PriB is an Escherichia coli protein that helps restart stalled DNA replication. The site considered here comprised a short helix, a neighboring strand and the acidic C-terminal tail, and the binder was an antibody Fv.

Target sequence: TNRLVLSGTVCRAPLRKVSPSGIPHCQFVLEHRSVQEEAGFHRQAWCQMPVIVSGHENQAITHSITVGSRITVQGFISCHKAKNGLSKMVLHAEQIELIDSGD

Starting design: VH: QVQLVQSGAEVKKPGSSVKVSCKASGGDFSKSLISWVRQAPGQGLEYLGEVVPLDGVPNYNKKFKGRVTITADKSTSTAYMELSSLRSEDTAVYYCARQGAISPSKPKSPLYWGQGTMVTVSS VL: DVVMTQSPLSLPVTLGQPASISCRSSQSLVDSNGNTRLNWFQQRPGQSPRRLIYKVSNRASGVPDRFSGSGSGTDFTLKISRVEAEDVGVYYCMQKLQHLRTFGQGTKLEIK

Numbering is sequential along each chain, and antibody residues are marked VH or VL. All structures and binding effects were predicted by computation, and none was measured.

## Candidate 1

The first candidate had asparagine in place of VH Asp28, isoleucine in place of VH Leu54 and arginine in place of VL Lys96. The aspartate had made no lasting contact, the leucine had grazed PriB, and the lysine had rested against PriB Gly102. The set was computed to be neutral, leaving the starting design as the current lead. The arginine added a salt bridge to PriB Asp100 and a hydrogen bond to its Asp103 backbone, perhaps offset by contacts lost elsewhere.

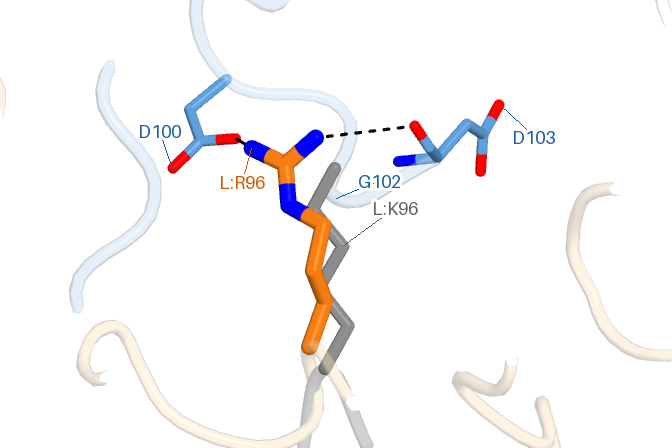
Arginine (orange) in place of VL Lys96 (gray), with PriB Asp100, Gly102 and Asp103 (blue). In every panel, a dashed line is a polar contact in that particular model; the text goes by what most predictions agree on, which may be fewer bonds.

## Candidate 2

Valine was tried in place of VH Gln99, leucine in place of VH Ile102 and serine in place of VL Asn35. The glutamine had skimmed the tail, the isoleucine had packed against PriB Ile61, Leu98 and Ser101, and the asparagine had hydrogen-bonded to the PriB His63 backbone. The combination was computed to be unfavorable. The pose shifted, and although the valine reached the tail, the leucine missed PriB Ile61 and the serine lost the hydrogen bond. Either loss may have contributed.

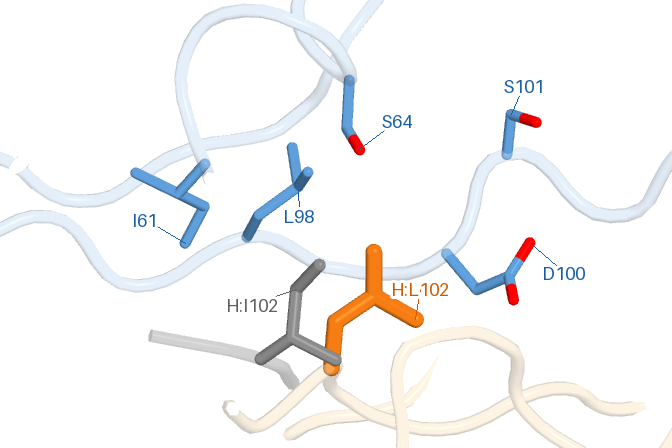
Leucine in place of VH Ile102, with PriB Ile61, Leu98 and Asp100.

## Candidate 3

This candidate carried asparagine in place of both VH Asp28 and VH Pro104, and arginine in place of VH Ser105. Only the proline had held a steady contact, with PriB Ile61. Computed to be favorable, all three mutations passed into the current lead.

VH Asn104 hydrogen-bonded to PriB Asn58 and the backbone of PriB Glu94 and Ile96, while VH Arg105 lay against PriB Gln95. Proline lacks a backbone NH, so its removal plausibly allowed the new main-chain pairing with PriB Ile96, although that mutation was not tested alone.

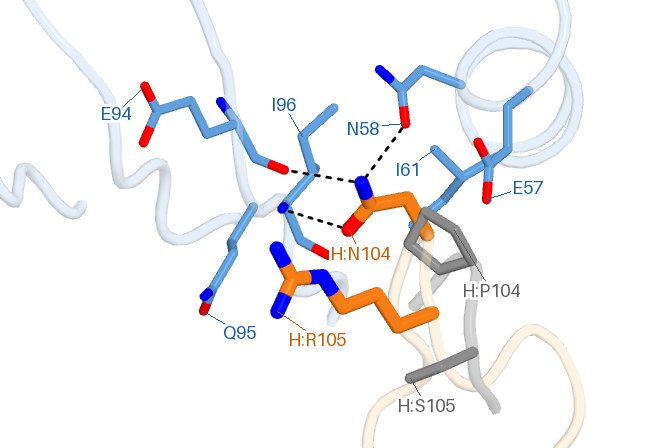
Asparagine in place of VH Pro104 and arginine in place of VH Ser105, with PriB Asn58 and Glu94 to Ile96.

## Candidate 4

Threonine was put in place of VH Ser103, which had touched PriB Glu97. The computed effect was negligible, and the serine stayed. Threonine met the same glutamate, its extra methyl group apparently adding little.

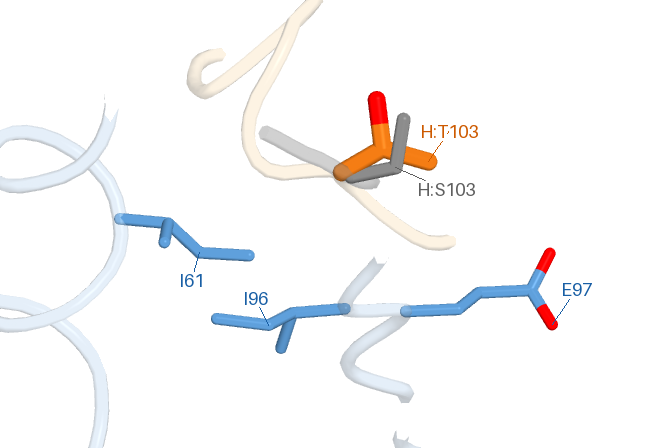
Threonine in place of VH Ser103, beside PriB Glu97.

## Candidate 5

Leucine went in place of VH Pro107, which had no stable partner on the target. This mutation was computed to be favorable and joined the current lead. The leucine settled against Ala60 and Ile61 of the PriB helix, probably burying nonpolar surface that the compact proline ring had not reliably covered.

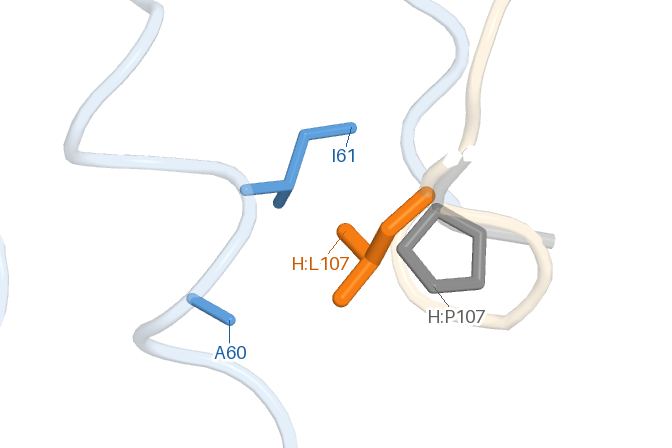
Leucine in place of VH Pro107, with PriB Ala60 and Ile61.

## Candidate 6

Histidine was tested in place of VL Lys96, which had rested on PriB Gly102. The exchange was computed to make little difference and was not kept. Histidine bonded to that glycine's backbone and contacted PriB Asp103, but VL Arg37 lost its salt bridge to the same aspartate, suggesting an even trade.

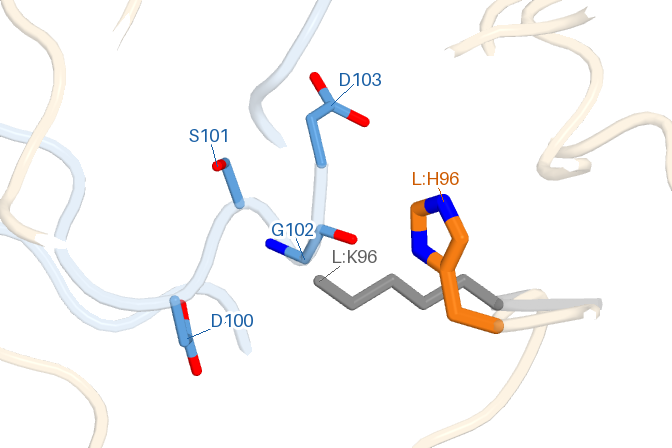
Histidine in place of VL Lys96, with PriB Asp100 to Asp103.

## Candidate 7

VH received threonine in place of Ser103, valine in place of Asn104 and glutamate in place of Lys108. The serine had touched PriB Glu97, the asparagine had bonded to helix and strand, and the lysine had no steady partner. Together the mutations were computed to be unfavorable. Valine contacted PriB Ile96 without the former hydrogen bonds, and glutamate brought negative charge near PriB Asp103. Either could have been costly.

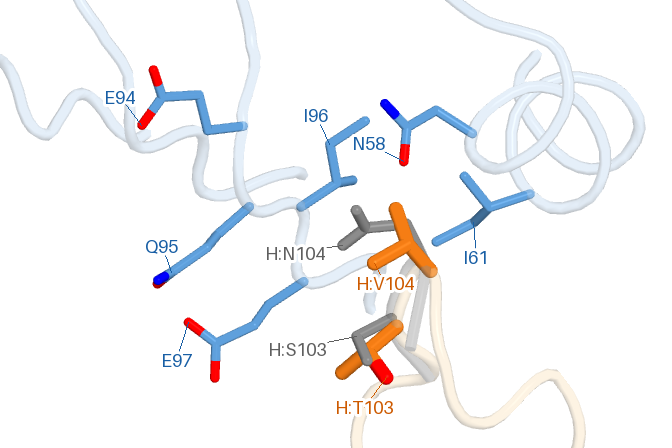
Valine in place of VH Asn104 and threonine in place of VH Ser103, with PriB Asn58, Ile96 and Glu97.

## Candidate 8

Tyrosine stood in place of VH Asn59, which had made no persistent contact. Predicted binding was essentially unchanged, as was the current lead. The ring found no partner either, and VH Asp55 lost its salt bridge to PriB Arg70 without evident penalty.

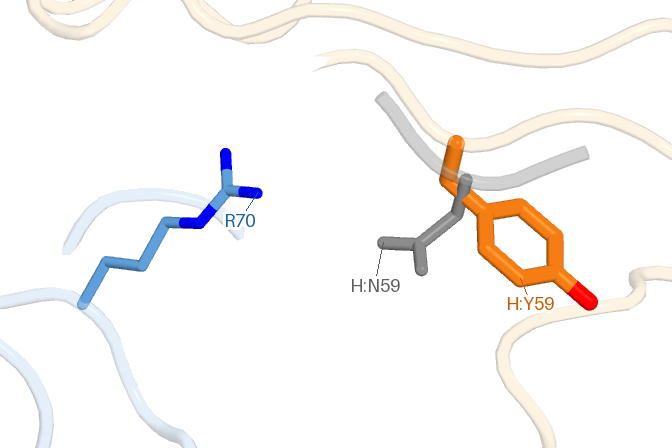
Tyrosine in place of VH Asn59, with PriB Arg70.

## Candidate 9

Asparagine was introduced in place of both VH Gln99 and VH Arg105, with threonine in place of VH Ser103. The glutamine had brushed the tail, the arginine had by now only grazed PriB Gln95, and the serine had met PriB Glu97. This set was computed to be unfavorable. VH Asn99 packed against PriB Asp100 while VH Leu33 lost that contact, and VH Asn105 had no steady partner. Rearrangement around the tail may have been responsible.

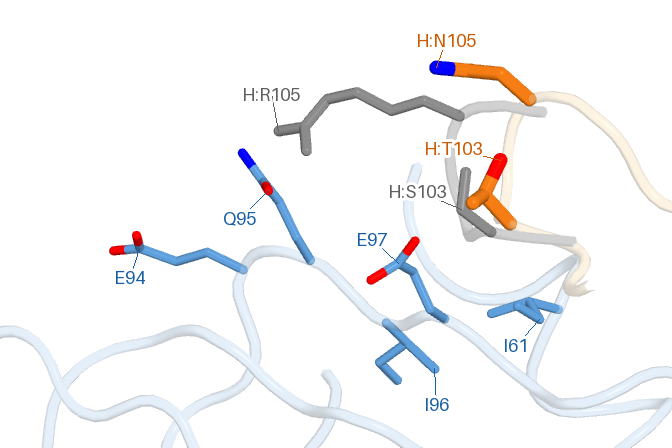
Threonine in place of VH Ser103 and asparagine in place of VH Arg105, with PriB Gln95 and Glu97.

## Candidate 10

Leucine was tried in place of VH Asn104, the hydrogen-bonding partner of PriB Asn58, Glu94 and Ile96. The mutation was computed to be neutral, so asparagine remained. Leucine lay against PriB Asn58, Gln95 and Ile96, and VH Arg105 gained a bond to the PriB Glu57 backbone. These contacts apparently compensated, implying that the asparagine's hydrogen bonds were replaceable.

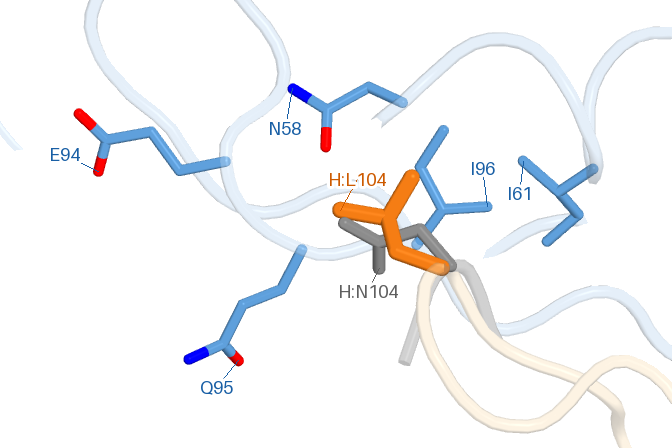
Leucine in place of VH Asn104, with PriB Asn58, Gln95 and Ile96.

## Candidate 11

Histidine went in place of VL Asn33, which had bonded to the backbone of PriB His63 and Ile65. It was computed to be slightly unfavorable. The ring kept those bonds and added packing against PriB Ile65 and Thr66. The small cost may have arisen elsewhere, since VL Arg101 lost its salt bridge to PriB Asp100.

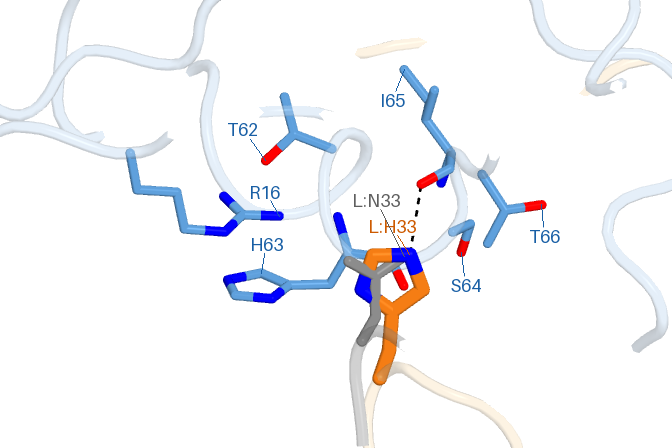
Histidine in place of VL Asn33, with PriB His63, Ile65 and Thr66.

## Candidate 12

This candidate had valine in place of VH Lys31, isoleucine in place of VH Ser103 and arginine in place of VL Tyr54. The lysine had formed a salt bridge with PriB Glu97, which the serine also touched, and the tyrosine had lain against PriB Asp103. The result was computed to be strongly unfavorable. No reliable pose emerged, so removal of the salt bridge was only a possible cause.

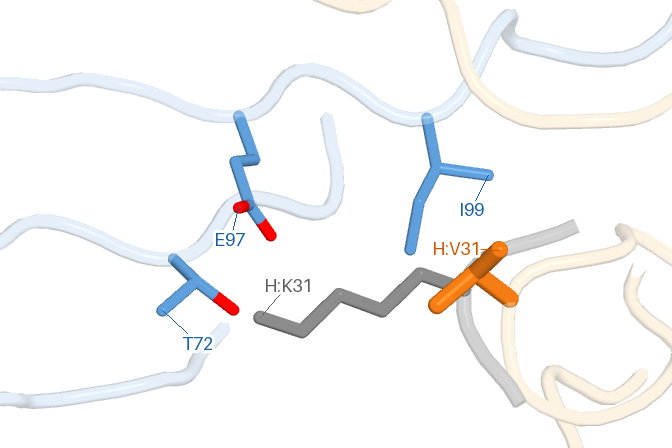
Valine in place of VH Lys31, with PriB Thr72, Glu97 and Ile99.

## Candidate 13

VH took lysine in place of Gln99, aspartate in place of Gly100 and serine in place of Arg105. None of the old residues had more than glancing contact with PriB. The trio was computed to be slightly unfavorable. Lysine bonded to PriB Ser101 and met PriB Asp103, while the other two gained nothing. VL Arg37 lost its salt bridge to the tail, possibly through competition with the new positive charge.

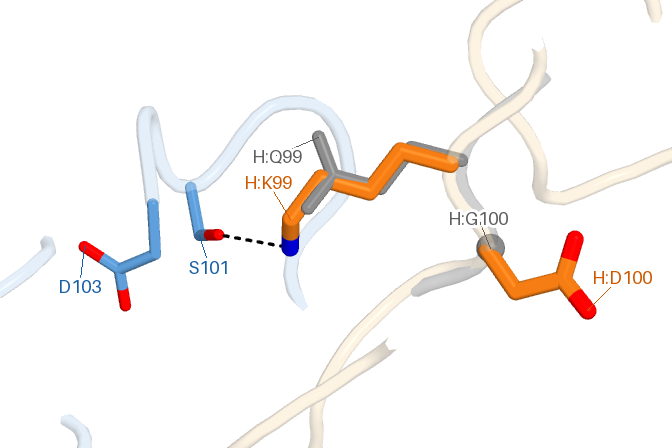
Lysine in place of VH Gln99 and aspartate in place of VH Gly100, with PriB Ser101 and Asp103.

## Candidate 14

Threonine was put in place of VL Asn35, which had bonded to the PriB His63 backbone. No appreciable change was computed, and the current lead stood. Threonine lost the bond, but VL Asn33 gained one to PriB Arg16, which may have compensated.

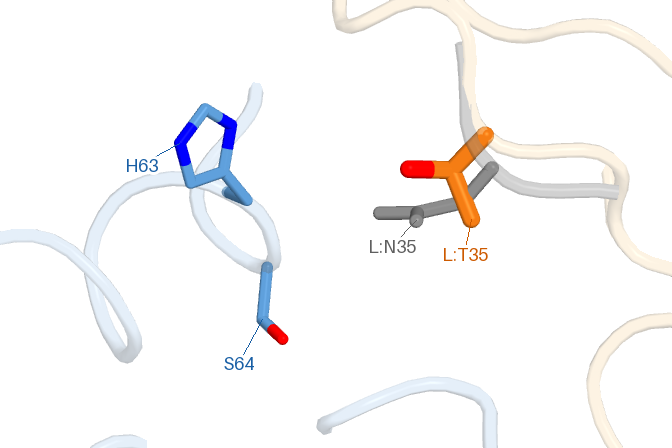
Threonine in place of VL Asn35, with PriB His63 and Ser64.

## Candidate 15

Threonine in place of VH Leu54 accompanied tryptophan in place of VH Ile102 and tyrosine in place of VL Lys96. The leucine had skimmed PriB Ile99, the isoleucine had sat among PriB Ile61, Leu98 and Ser101, and the lysine had touched PriB Gly102. These mutations were computed to be highly unfavorable. Tryptophan kept the main-chain bond to PriB Leu98 but packed only against the helix, tyrosine bonded to PriB Asp103, and threonine had no partner. The indole may have been too bulky to fit between helix and strand, though its effect was not isolated.

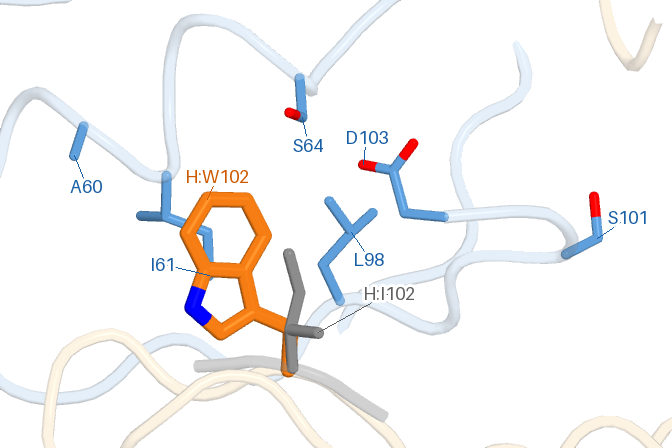
Tryptophan in place of VH Ile102, with PriB Ala60, Ile61, Ser64 and Leu98.

## Candidate 16

Threonine in place of VH Ser103 was combined with asparagine in place of VH Lys106 and arginine in place of VL His99. Only the serine had steadily touched PriB, at Glu97. The set was computed to be slightly favorable and became the current lead. Threonine kept that contact and the other two made none. Nearby, VH Lys31 gained packing against PriB Glu97, as did VH Asn104 against PriB Ile96, but the mutated residues' own contacts did not explain the gain.

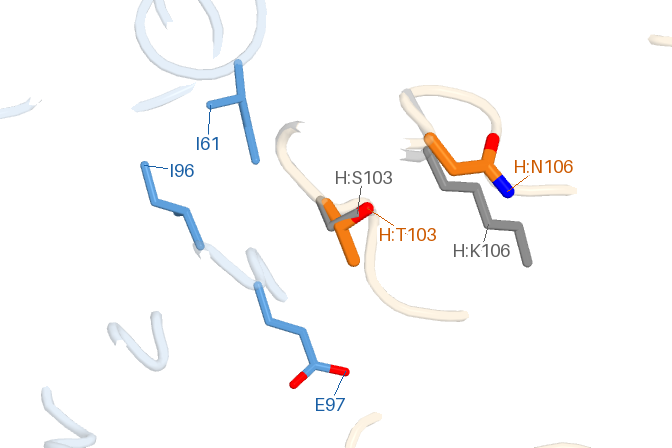
Threonine in place of VH Ser103 and asparagine in place of VH Lys106, with PriB Ile96 and Glu97.

## Candidate 17

Tyrosine was tested in place of VL Asn35, a hydrogen-bond partner of the PriB His63 backbone. Computed to be neutral, it was not retained. The ring leaned on that histidine, apparently exchanging a polar contact for packing of similar worth.

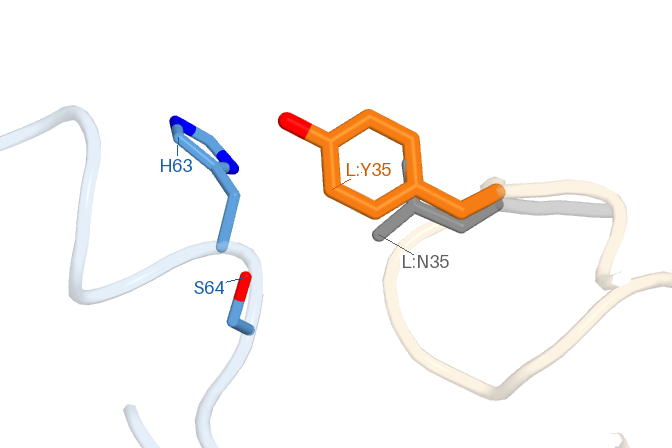
Tyrosine in place of VL Asn35, with PriB His63 and Ser64.

## Candidate 18

VH carried tryptophan in place of Lys31, leucine in place of Gln99 and phenylalanine in place of Thr103. The lysine and threonine had both engaged PriB Glu97, and the glutamine had brushed the tail. The effect was computed to be strongly unfavorable. The antibody could not be placed with confidence, so poor accommodation of aromatic rings beside the glutamate remained a conjecture.

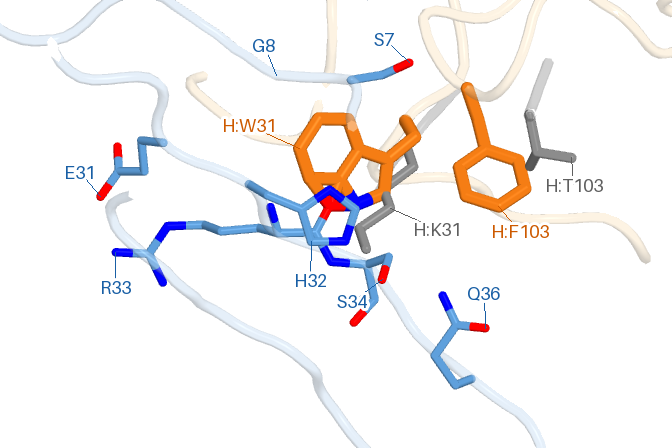
Tryptophan in place of VH Lys31 and phenylalanine in place of VH Thr103, with the earlier binder overlaid on this pose, near PriB Ser7 and Glu31 to Ser34.

## Candidate 19

VH was given leucine in place of Ile102, valine in place of Thr103 and lysine in place of Leu107. Between them, the old residues had covered PriB Ala60, Ile61, Glu97, Leu98 and Ser101. This combination was computed to be very unfavorable. The pose was too uncertain to assign contacts, but a reshaped side chain and a new charge may have disrupted the nonpolar packing around PriB Ile61.

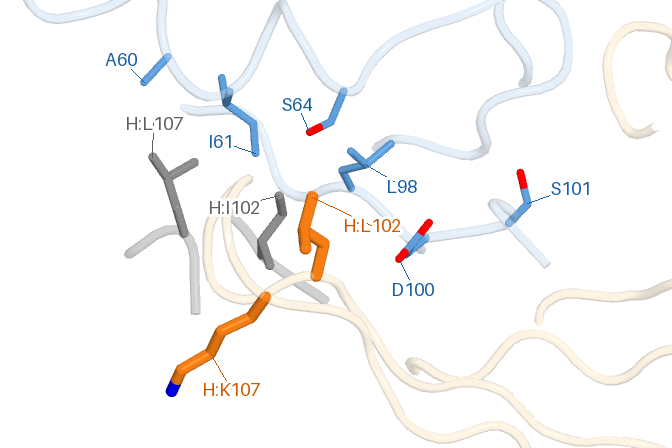
Leucine in place of VH Ile102 and lysine in place of VH Leu107, with PriB Ala60, Ile61 and Leu98.

## The resulting interface

Candidate 16 was the best design overall, with predicted binding far more favorable than at the start. Its accumulated mutations gave Asn28, Thr103, Asn104, Arg105, Asn106 and Leu107 in VH, and Arg99 in VL.

Final design: VH: QVQLVQSGAEVKKPGSSVKVSCKASGGNFSKSLISWVRQAPGQGLEYLGEVVPLDGVPNYNKKFKGRVTITADKSTSTAYMELSSLRSEDTAVYYCARQGAITNRNLKSPLYWGQGTMVTVSS VL: DVVMTQSPLSLPVTLGQPASISCRSSQSLVDSNGNTRLNWFQQRPGQSPRRLIYKVSNRASGVPDRFSGSGSGTDFTLKISRVEAEDVGVYYCMQKLQRLRTFGQGTKLEIK

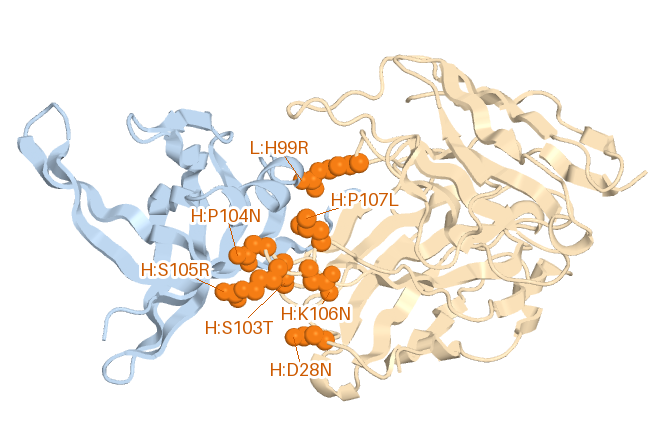
The final complex, with PriB pale blue, the antibody pale orange and side chains differing from the start as orange spheres.

The predictions favored a third VH binding loop that paired with the PriB strand and covered the adjacent helix. This meant isoleucine at VH 102, against PriB Ile61 and Leu98, and leucine at VH 107, the only gain traced to a single mutation. VH 104 accepted either hydrogen-bonding asparagine or nonpolar leucine, while VH 103 suited a small hydroxyl side chain.

Around this core, the favored designs met acidic residues with basic ones: VH Lys31 at PriB Glu97, VL Lys96 and Arg101 at PriB Asp100, and VL Arg37 and Lys55 at PriB Asp103. Near PriB His63, asparagine was slightly preferred to histidine at VL 33, whereas VL 35 tolerated threonine and tyrosine.

The predictions disfavored candidates that replaced VH Lys31, Gln99 or Ile102, made VH 103 hydrophobic, or put lysine at VH 107 or glutamate at VH 108. Each of these came with other mutations, so the case for avoiding any one of them remained an inference.